The Drosophila circadian clock-controlled protein daywake-like poses a problem of hydrophobic fit. The site is lined with aliphatic and aromatic side chains from both helices and strands, with charged groups and a strand edge alongside, so a binder has to match an uneven oily surface while satisfying its polar neighbours.

The target sequence is: MSFIKYSLNFLLLATLCKAFPEEVQKCHFGDEKCLVDSMNYVIKHYRKGIPEIGVKPIDVVDIADLNLVGHAITSTWININLTNQINYGFENTTITSVQGFNKDPTATHLNISGHIPVLIHKGFFKAVGQIYLVKANLSGISLSEFQNLKFTLKLKSIIEFRNNKRYLKIYELTPIVKISRWVIWMEDLFTENSDMTIIVNRIFNDNWLEIWNEWEPTILNSFSGVFLGLIKDVFDKVSYDDLFLPDSEDKLT

We start from this 94-residue minibinder: SSDETAKDIARAFYEIAIDYIDGNLPDDEEIRRHRRELRRLVESVRNPEDLDRFFEGLAEVAASNPLYGELQNFVGLFGAIFAAHDGFLVTASN

Modelled complex:
């Protein structure tokens, strides 16, 4: 076998390794305005994702199954399983601020802020619960709209080295979320009493703000998982330094 | 206010219970007593702290008669949701 044949196969393999789209602008470390512009370009033009760099599709987002467990003092408990969950509307996100992506990203919190005009959630739930001697077993479809959603994501990370490259490992994501309206619709709750389903939906929508305020820690924990699921694969797949322009001013050749 | 929100929630649950009773149960002395008890419970709610007592009383009525079927499921789930003050532990499924 000739050396040319091996060289050609290696060259072909190298040209098939496409890590980063050329039209997506790389930024210098800490260049917050550039990072905002670059992230918004990706959101606008790559709604189906960029699998080579770990950007997932954002037009239809599948959400991992969740279990919600609540307990009160006197024989009151709830267990809710949420399955077949989908979010719509992430493709309309505008990033407004990006902070902390410096050469040493572990020195401070990484912050990402943005706005989603409408975030839609659809999911199937199975719920069992008990209040005193009364037991419940219900299932249904949950539909939610989170209108005018403003978020700030606070990220904590460490550096993991693989093959002499730095990889950012995000170990905590704390969301701050504000909304102007939460529209809640549940379907198929009471198959033999559809009027109860209508009234339950009315209660939730008439009192959405009080329900939001009461359930906010639980809702934010759910958002934490969704946002982390969208972000972490980029940092797992591409080394931290490869996401930015080279820091070449300080080096002698 | 939080007081008016508590009264509105209690009234909504009361109205669901009364509508269910009127549509599904015979008008006998036990059922009339339950209507009177539910009215007493909802009228006693003045502030958010009264809601726990309201939901306890509602649950006792719903448990007392097997004909309360889907009302029991409603109270058991949504009553428990509004009674659970400490929030929820959230876990991702494997």
């Amino acid at each position: 076998m000739s050396f040319i044949k091996y060289s050609l196969n290696f060259l072909l393999l190298a040209t098939l390794c496409k890590a980063f789209p050329e039209e997506v602008q790389k930024c210098h470390f800490g260049d917050e305005k550039c990072l905002v512009d670059s992230m918004n370009y990706v959101i606008k033009h790559y709604r189906k994702g960029i699998p080579e760099i770990g950007v997932k599709p954002i037009d239809v987002v599948d959400i991992a199954d969740l279990n919600l467990v609540g307990h009160a003092i006197t024989s009151t408990w709830i267990n809710i399983n949420l399955t077949n969950q989908i979010n719509y509307g992430f493709e309309n996100t505008t990033i407004t601020s990006v902070q902390g992506f410096n050469k040493d990203p572990t020195a401070t919190h990484l912050n990402i802020s943005g706005h989603i005009p409408v975030l839609i959630h659809k999911g199937f739930f199975k719920a069992v619960g008990q209040i005193y001697l009364v037991k419940a077993n219900l299932s249904g479809i949950s539909l939610s709209e989170f209108q005018n959603l403003k978020f700030t994501l606070k990220l904590k990370s460490i550096i993991e080295f693989r093959n002499n490259k730095r990889y950012l490992k995000i170990y905590e994501l704390t969301p701050i979320v504000k909304i102007s309206r939460w529209v809640i619709w549940m379907e198929d709750l009471f198959t033999e009493n559809s009027d109860m389903t209508i009234i339950v939906n009315r209660i939730f929508n008439d009192n959405w703000l009080e329900i939001w305020n009461e359930w906010e820690p639980t809702i934010l924990n759910s958002f934490s998982g969704v946002f982390l699921g969208l972000i972490k694969d980029v940092f797992d797949k591409v080394s931290y330094d490869d996401l930015f322009l080279p820091d070449s001013e300080d080096k002698l050749t | 206010s939080s007081d008016e929100t508590a009264k509105d929630i209690a009234r909504a649950f009361y109205e669901i219970a009364i509508d269910y009773i009127d549509g599904n149960l015979p008008d006998d002395e036990e059922i009339r007593r339950h209507r009177r008890e539910l009215r007493r419970l909802v009228e006693s709610v003045r502030n958010p702290e009264d809601l726990d007592r309201f939901f306890e009383g509602l649950a006792e009525v719903a448990a007392s008669n097997p004909l309360y079927g889907e009302l029991q499921n409603f109270v058991g789930l949504f009553g428990a949701i509004f009674a659970a003050h400490d929030g929820f532990l959230v876990t991702a499924s494997n």

Every structure here is computed, and every effect on binding is a call made from a predicted interface, with nothing measured.

The first round is F78Y. The binder's Phe78, on helix 4, lies among the target's Met186, Leu189, Phe190, Val200 and Phe204. In this variant, predicted binding is weaker than in the starting design. The tyrosine keeps only Val200 and Phe204, probably because its hydroxyl is hard to accommodate in such a nonpolar pocket. Phenylalanine stays.

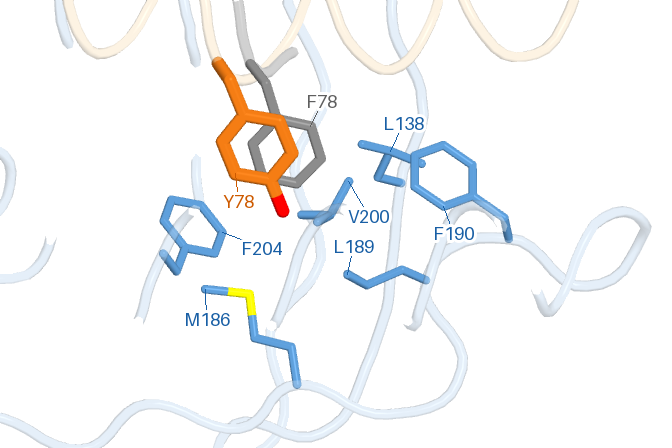
F78Y, with the old side chain in gray, the new one in orange and target residues, including Met186, Phe190, Val200 and Phe204, in blue. In every panel, a dashed line is a polar contact in that particular model; the text goes by what most predictions agree on, which may be fewer bonds.

F55S/F82W changes the binder's Phe55, which rests on target Ile131 from helix 3, and Phe82, which meets target Ile203, Phe204 and Ile211 from helix 4. The computed verdict is a large loss of affinity, and the binder cannot be placed reliably. Serine may give up useful hydrophobic surface, or tryptophan may crowd its neighbours, but the pair does not separate these possibilities.

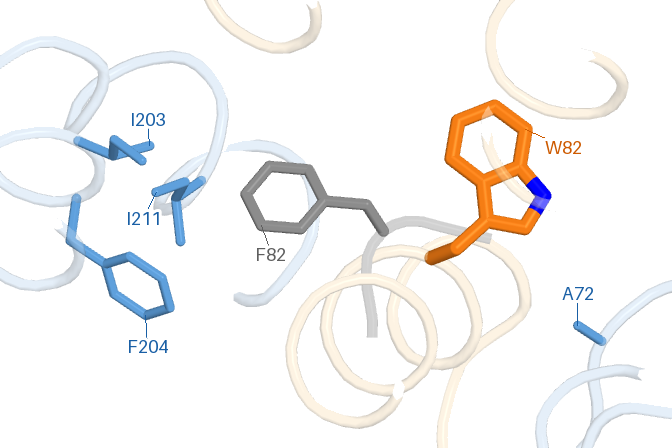
F82W beside the target's Ala72, Ile203, Phe204 and Ile211.

Consider I81V, which shortens a helix 4 side chain lying against the target's Ile78 and Trp215. It makes little difference to predicted binding. Valine reaches both partners, so the extra methyl group seems dispensable. The starting design remains the best design so far.

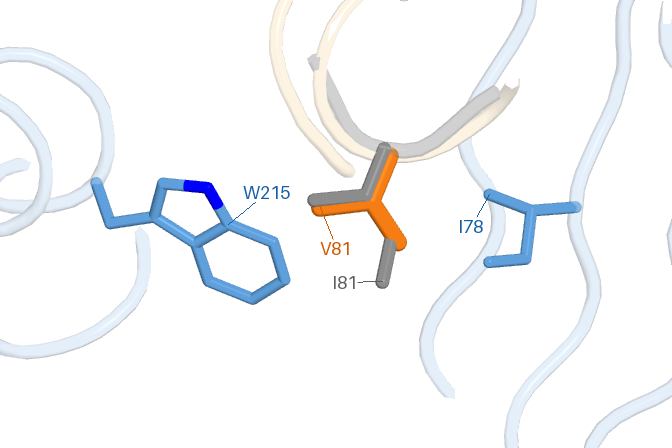
I81V with the target's Ile78 and Trp215.

In A59I/E70V, the binder's Ala59 on helix 3 starts out against target Tyr132 and Val134, and its Glu70 on helix 4 against target Phe190 and Glu192. The modelled consequence is that binding worsens sharply, with no dependable picture of the complex. Both new residues branch at the beta carbon, which helices tend to dislike, though either mutation could be responsible.

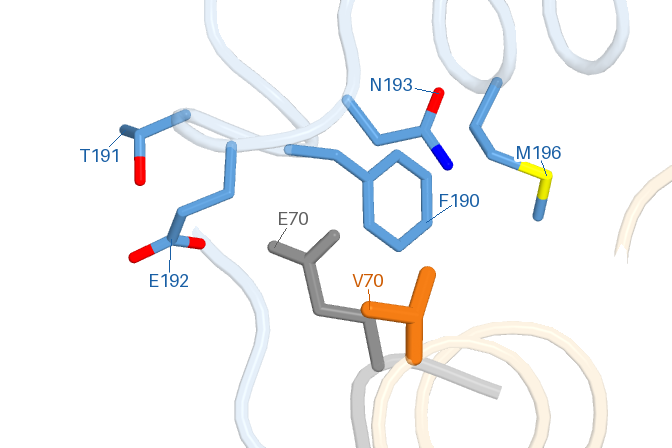
E70V near the target's Phe190, Glu192 and Met196.

L71T replaces a helix 4 leucine that only grazes the target's Met196. Next to the best design so far, the variant is predicted to bind worse, and its placement is uncertain. So light a contact hardly explains that; the leucine may help support the binder's own helix.

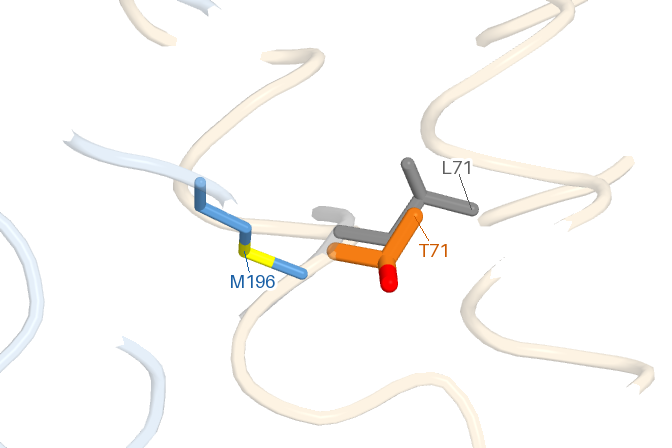
L71T next to the target's Met196.

E70V/V75Q again changes the glutamate beside target Phe190 and Glu192, now with the binder's Val75, a helix 4 residue just within reach of target Ile131. In this variant the modelled association is far weaker, and no convincing arrangement emerges. Suspicion falls on E70V, common to two large losses, but it is never tested alone, and a polar glutamine could carry its own cost.

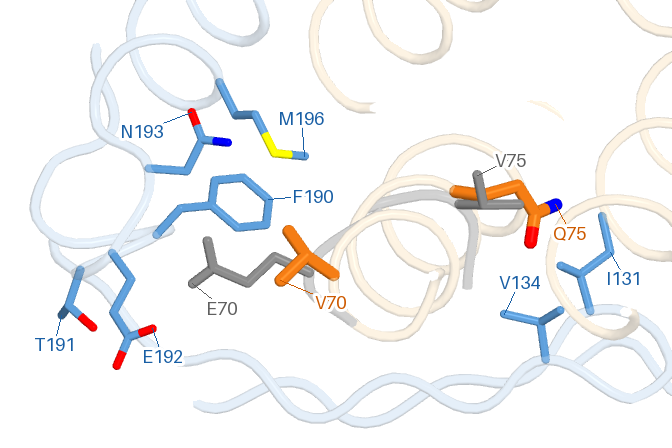
E70V/V75Q laid onto the earlier design's pose, with the target's Ile131, Val134, Phe190 and Glu192.

G76Y/A80W puts aromatic rings at two small helix 4 positions. The binder's Gly76 skims the target's strands around Gly129, Ile131 and Ala136, while its Ala80 brushes target residues including Thr76 and Ile78. The prediction classes the pair as strongly affinity-reducing and offers no reliable complex. My reading is that this face of the helix runs too close to the target to take both rings.

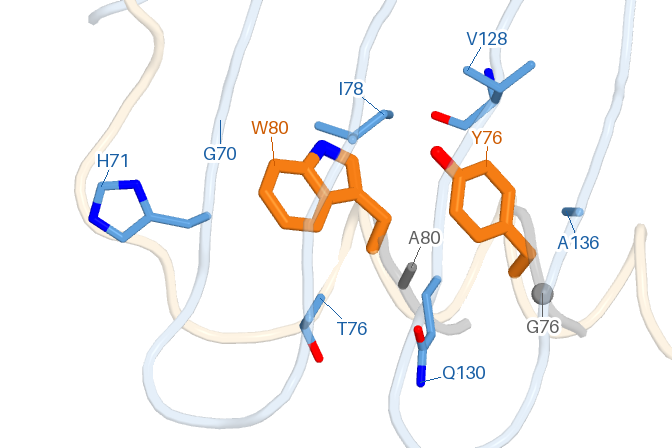
G76Y/A80W among the target's His71, Thr76, Ile78, Gln130 and Ala136.

Now take A92I, on the binder's strand, where alanine makes glancing contact with the target's Asp65 and Leu66. Predicted binding is essentially unchanged. Isoleucine does settle against Leu66, but this strand pairs with the target through its backbone, which may be why the added side-chain contact counts for little.

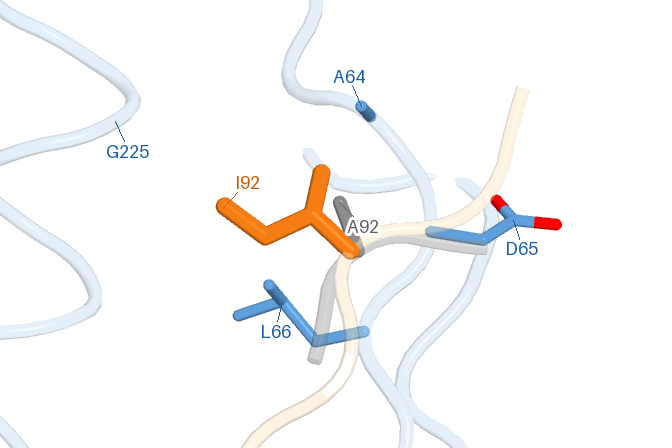
A92I with the target's Ala64, Asp65, Leu66 and Gly225.

E56V removes a helix 3 charge that lies against the target's Tyr132. Here computed binding holds about level. Valine retains Tyr132 and adds target Thr74, while several helix 1 contacts shift. The charge appears unnecessary, but the mutation is not carried forward.

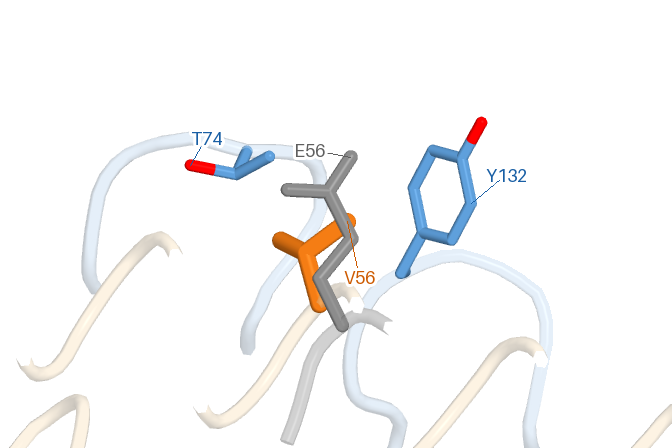
E56V beside the target's Thr74 and Tyr132.

L77W/T91E alters the binder's Leu77, which reaches from helix 4 to target Ile78, Ala127 and Leu138, and its Thr91, whose backbone hydrogen-bonds to that of target Asn67. Compared with the best design so far, this variant is expected to bind less well, and its position is unresolved. Glutamate could in principle keep the backbone bond, so I suspect the bulk of tryptophan, though the two effects are not separated.

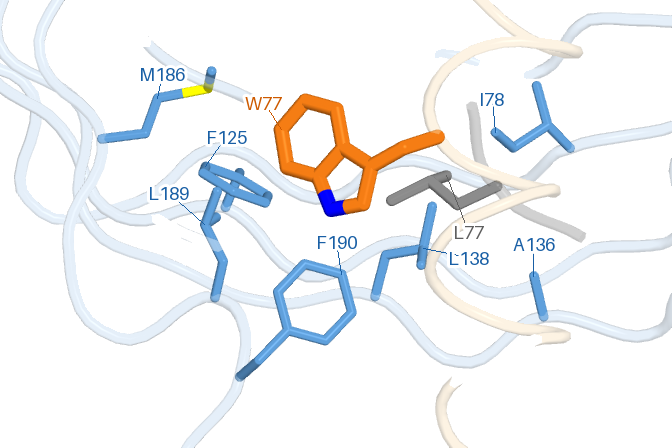
L77W amid the target's Ile78, Phe125, Leu138 and Met186.

A80E/F88A changes the alanine near target Ile78 along with the binder's Phe88, a loop residue that nestles among target Leu68, Val69, Gly70, Ile78, Trp215 and Thr218. In this variant the predicted interaction is weaker, with no trustworthy pose. Burying a carboxylate and emptying a hydrophobic pocket are both plausible costs.

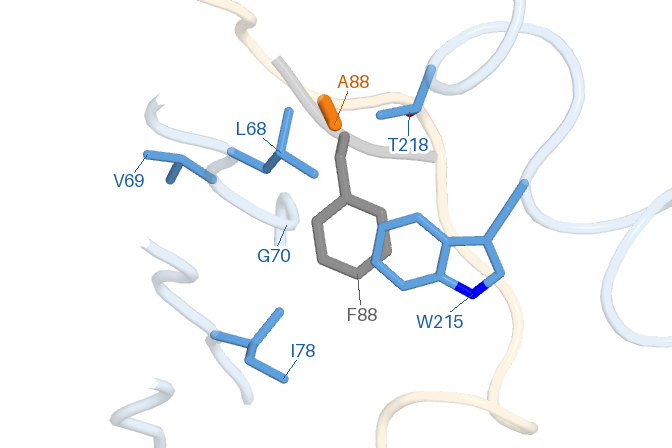
F88A with the target's Leu68, Val69, Ile78, Trp215 and Thr218.

A59V/D86Y enlarges the alanine facing target Tyr132 and Val134 and replaces a binder loop aspartate that scarcely meets target His71. The computed call is reduced affinity. The binder's Val59 adds target Ile131, while its Tyr86 finds no steady partner. Elsewhere, binder Phe78, Ile81 and Phe88 lose target Met186, Trp215 and Leu68 respectively, suggesting that the pair disturbs how the whole binder sits.

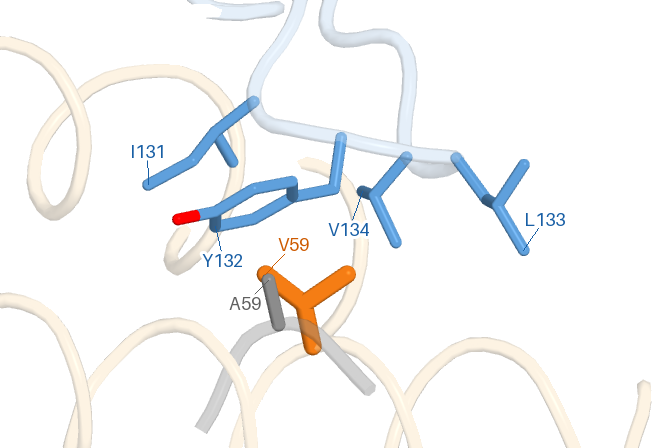
A59V against the target's Ile131, Tyr132, Leu133 and Val134.

Let's turn to F88L, on its own, in the pocket bounded by the target's Leu68, Ile78 and Trp215. It leaves predicted binding about where it was. Leucine loses Leu68 and a backbone hydrogen bond to target Thr218 but keeps the other packing, so a sizeable aliphatic group apparently serves here.

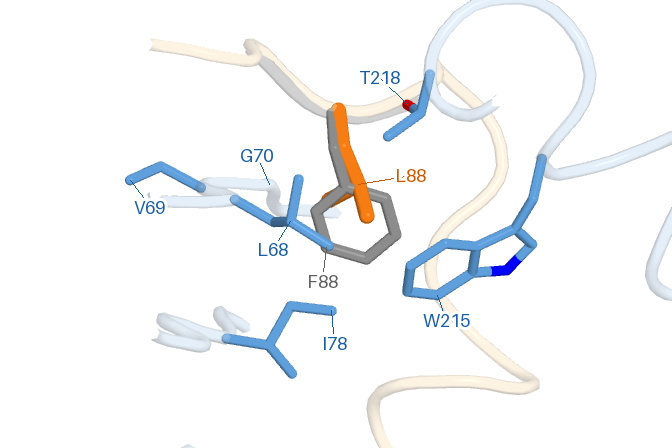
F88L among the target's Leu68, Gly70, Ile78, Trp215 and Thr218.

I16M concerns a helix 1 residue resting on the target's Met196 and Ile199. The modelled result is that binding roughly holds. Methionine keeps both contacts, as one might expect of a flexible hydrophobe of similar size. We continue from the unaltered starting design.

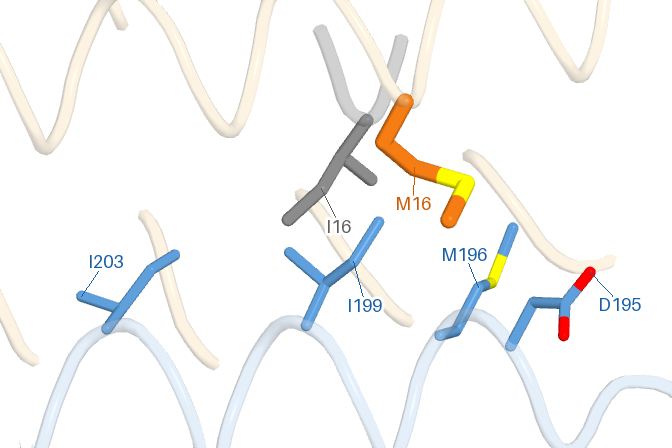
I16M with the target's Asp195, Met196, Ile199 and Ile203.

I81L/H85R changes the isoleucine against target Ile78 and Trp215, together with a binder loop histidine that only brushes target Glu214. Next to the best design so far, this variant is predicted to bind better, and both mutations are carried forward. The binder's Leu81 keeps the same partners, while its Arg85 lies along Glu214 and Trp215 and forms a salt bridge with the glutamate. Arginine suits an acid next to an aromatic ring and is the likelier contributor, although neither mutation is tested alone.

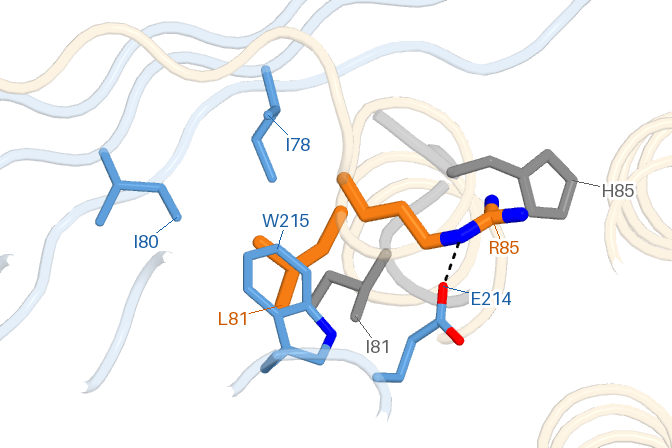
I81L/H85R beside the target's Ile78, Ile80, Glu214 and Trp215.

On that background, L77A trims the helix 4 leucine that contacts the target's Ile78, Ala127 and Leu138. In this variant the computed interaction is stronger, making it the best design so far. Alanine retains only Leu138, but the binder's Asn73 gains contact with target Ala136 and a hydrogen bond to the backbone of target Asn137, and its Ile16 regains target Ile199. A smaller residue may let the helix seat more comfortably, which would also fit the loss in the round containing L77W.

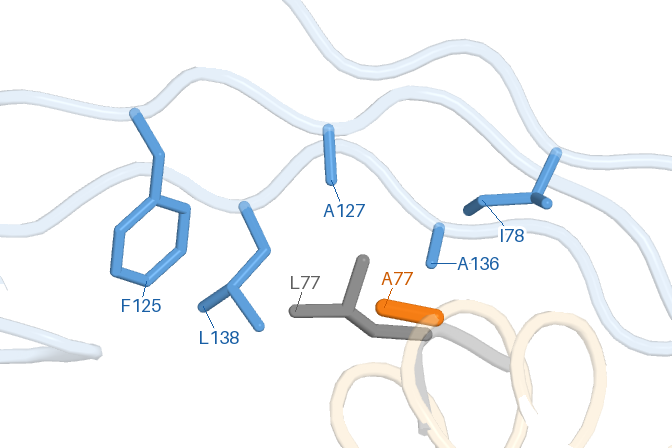
L77A with the target's Ile78, Ala127, Ala136 and Leu138.

A12I enlarges a helix 1 alanine that by now hardly reaches the target's Ile203 and Asn207. The prediction marks it as strongly affinity-enhancing, and it is kept. The isoleucine presses against target Phe204 and Asn207, and the neighbouring binder Arg11 gains a salt bridge with target Glu210. The larger side chain probably fills a gap and steadies helix 1 against the target's helices.

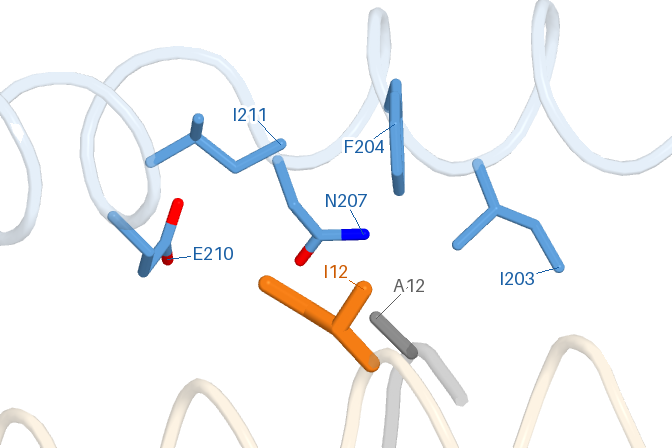
A12I facing the target's Ile203, Phe204, Asn207 and Glu210.

The best design overall is A12I/L77A/I81L/H85R, which has a confidently modelled interface and is predicted to bind far better than the start. Its sequence is: SSDETAKDIARIFYEIAIDYIDGNLPDDEEIRRHRRELRRLVESVRNPEDLDRFFEGLAEVAASNPLYGELQNFVGAFGALFAARDGFLVTASN

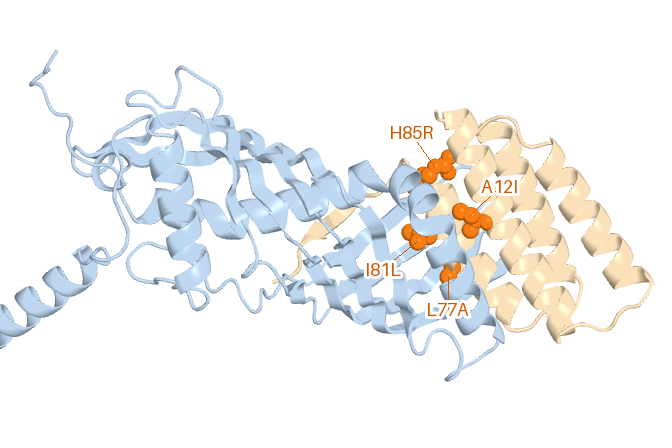
The whole final complex, with the target in pale blue, the binder in pale orange and side chains that differ from the start as orange spheres.

What the predictions favor against this target is a hydrophobic face with side chains sized position by position. On binder helix 4, Phe74 and Phe78 cover the target patch around Met186, Met196, Val200 and Phe204, while Leu81 and Phe82 meet target Trp215, and position 77 does better with alanine than leucine. On helix 1 the preference runs the other way, with isoleucine favored over alanine at 12. Similar hydrophobes look interchangeable in places: isoleucine or methionine at binder position 16, isoleucine or valine at 81, and phenylalanine or leucine at 88.

Around that core, the favored design sets Arg11 and Arg85 against the target's Glu210 and Glu214, and pairs the backbones of binder Leu89, Thr91 and Ser93 with target Val69, Asn67 and Asp65. Extra hydrophobic contact at binder positions 56 and 92 brings no clear predicted gain. The predictions argue against tyrosine at 78 and threonine at 71. More tentatively, because these come only in pairs, they discourage bulkier rings at 76, 77, 80, 82 and 86, beta-branched residues at 59 and 70, polar or charged residues at 55, 75 and 80, and cutting position 88 back to alanine.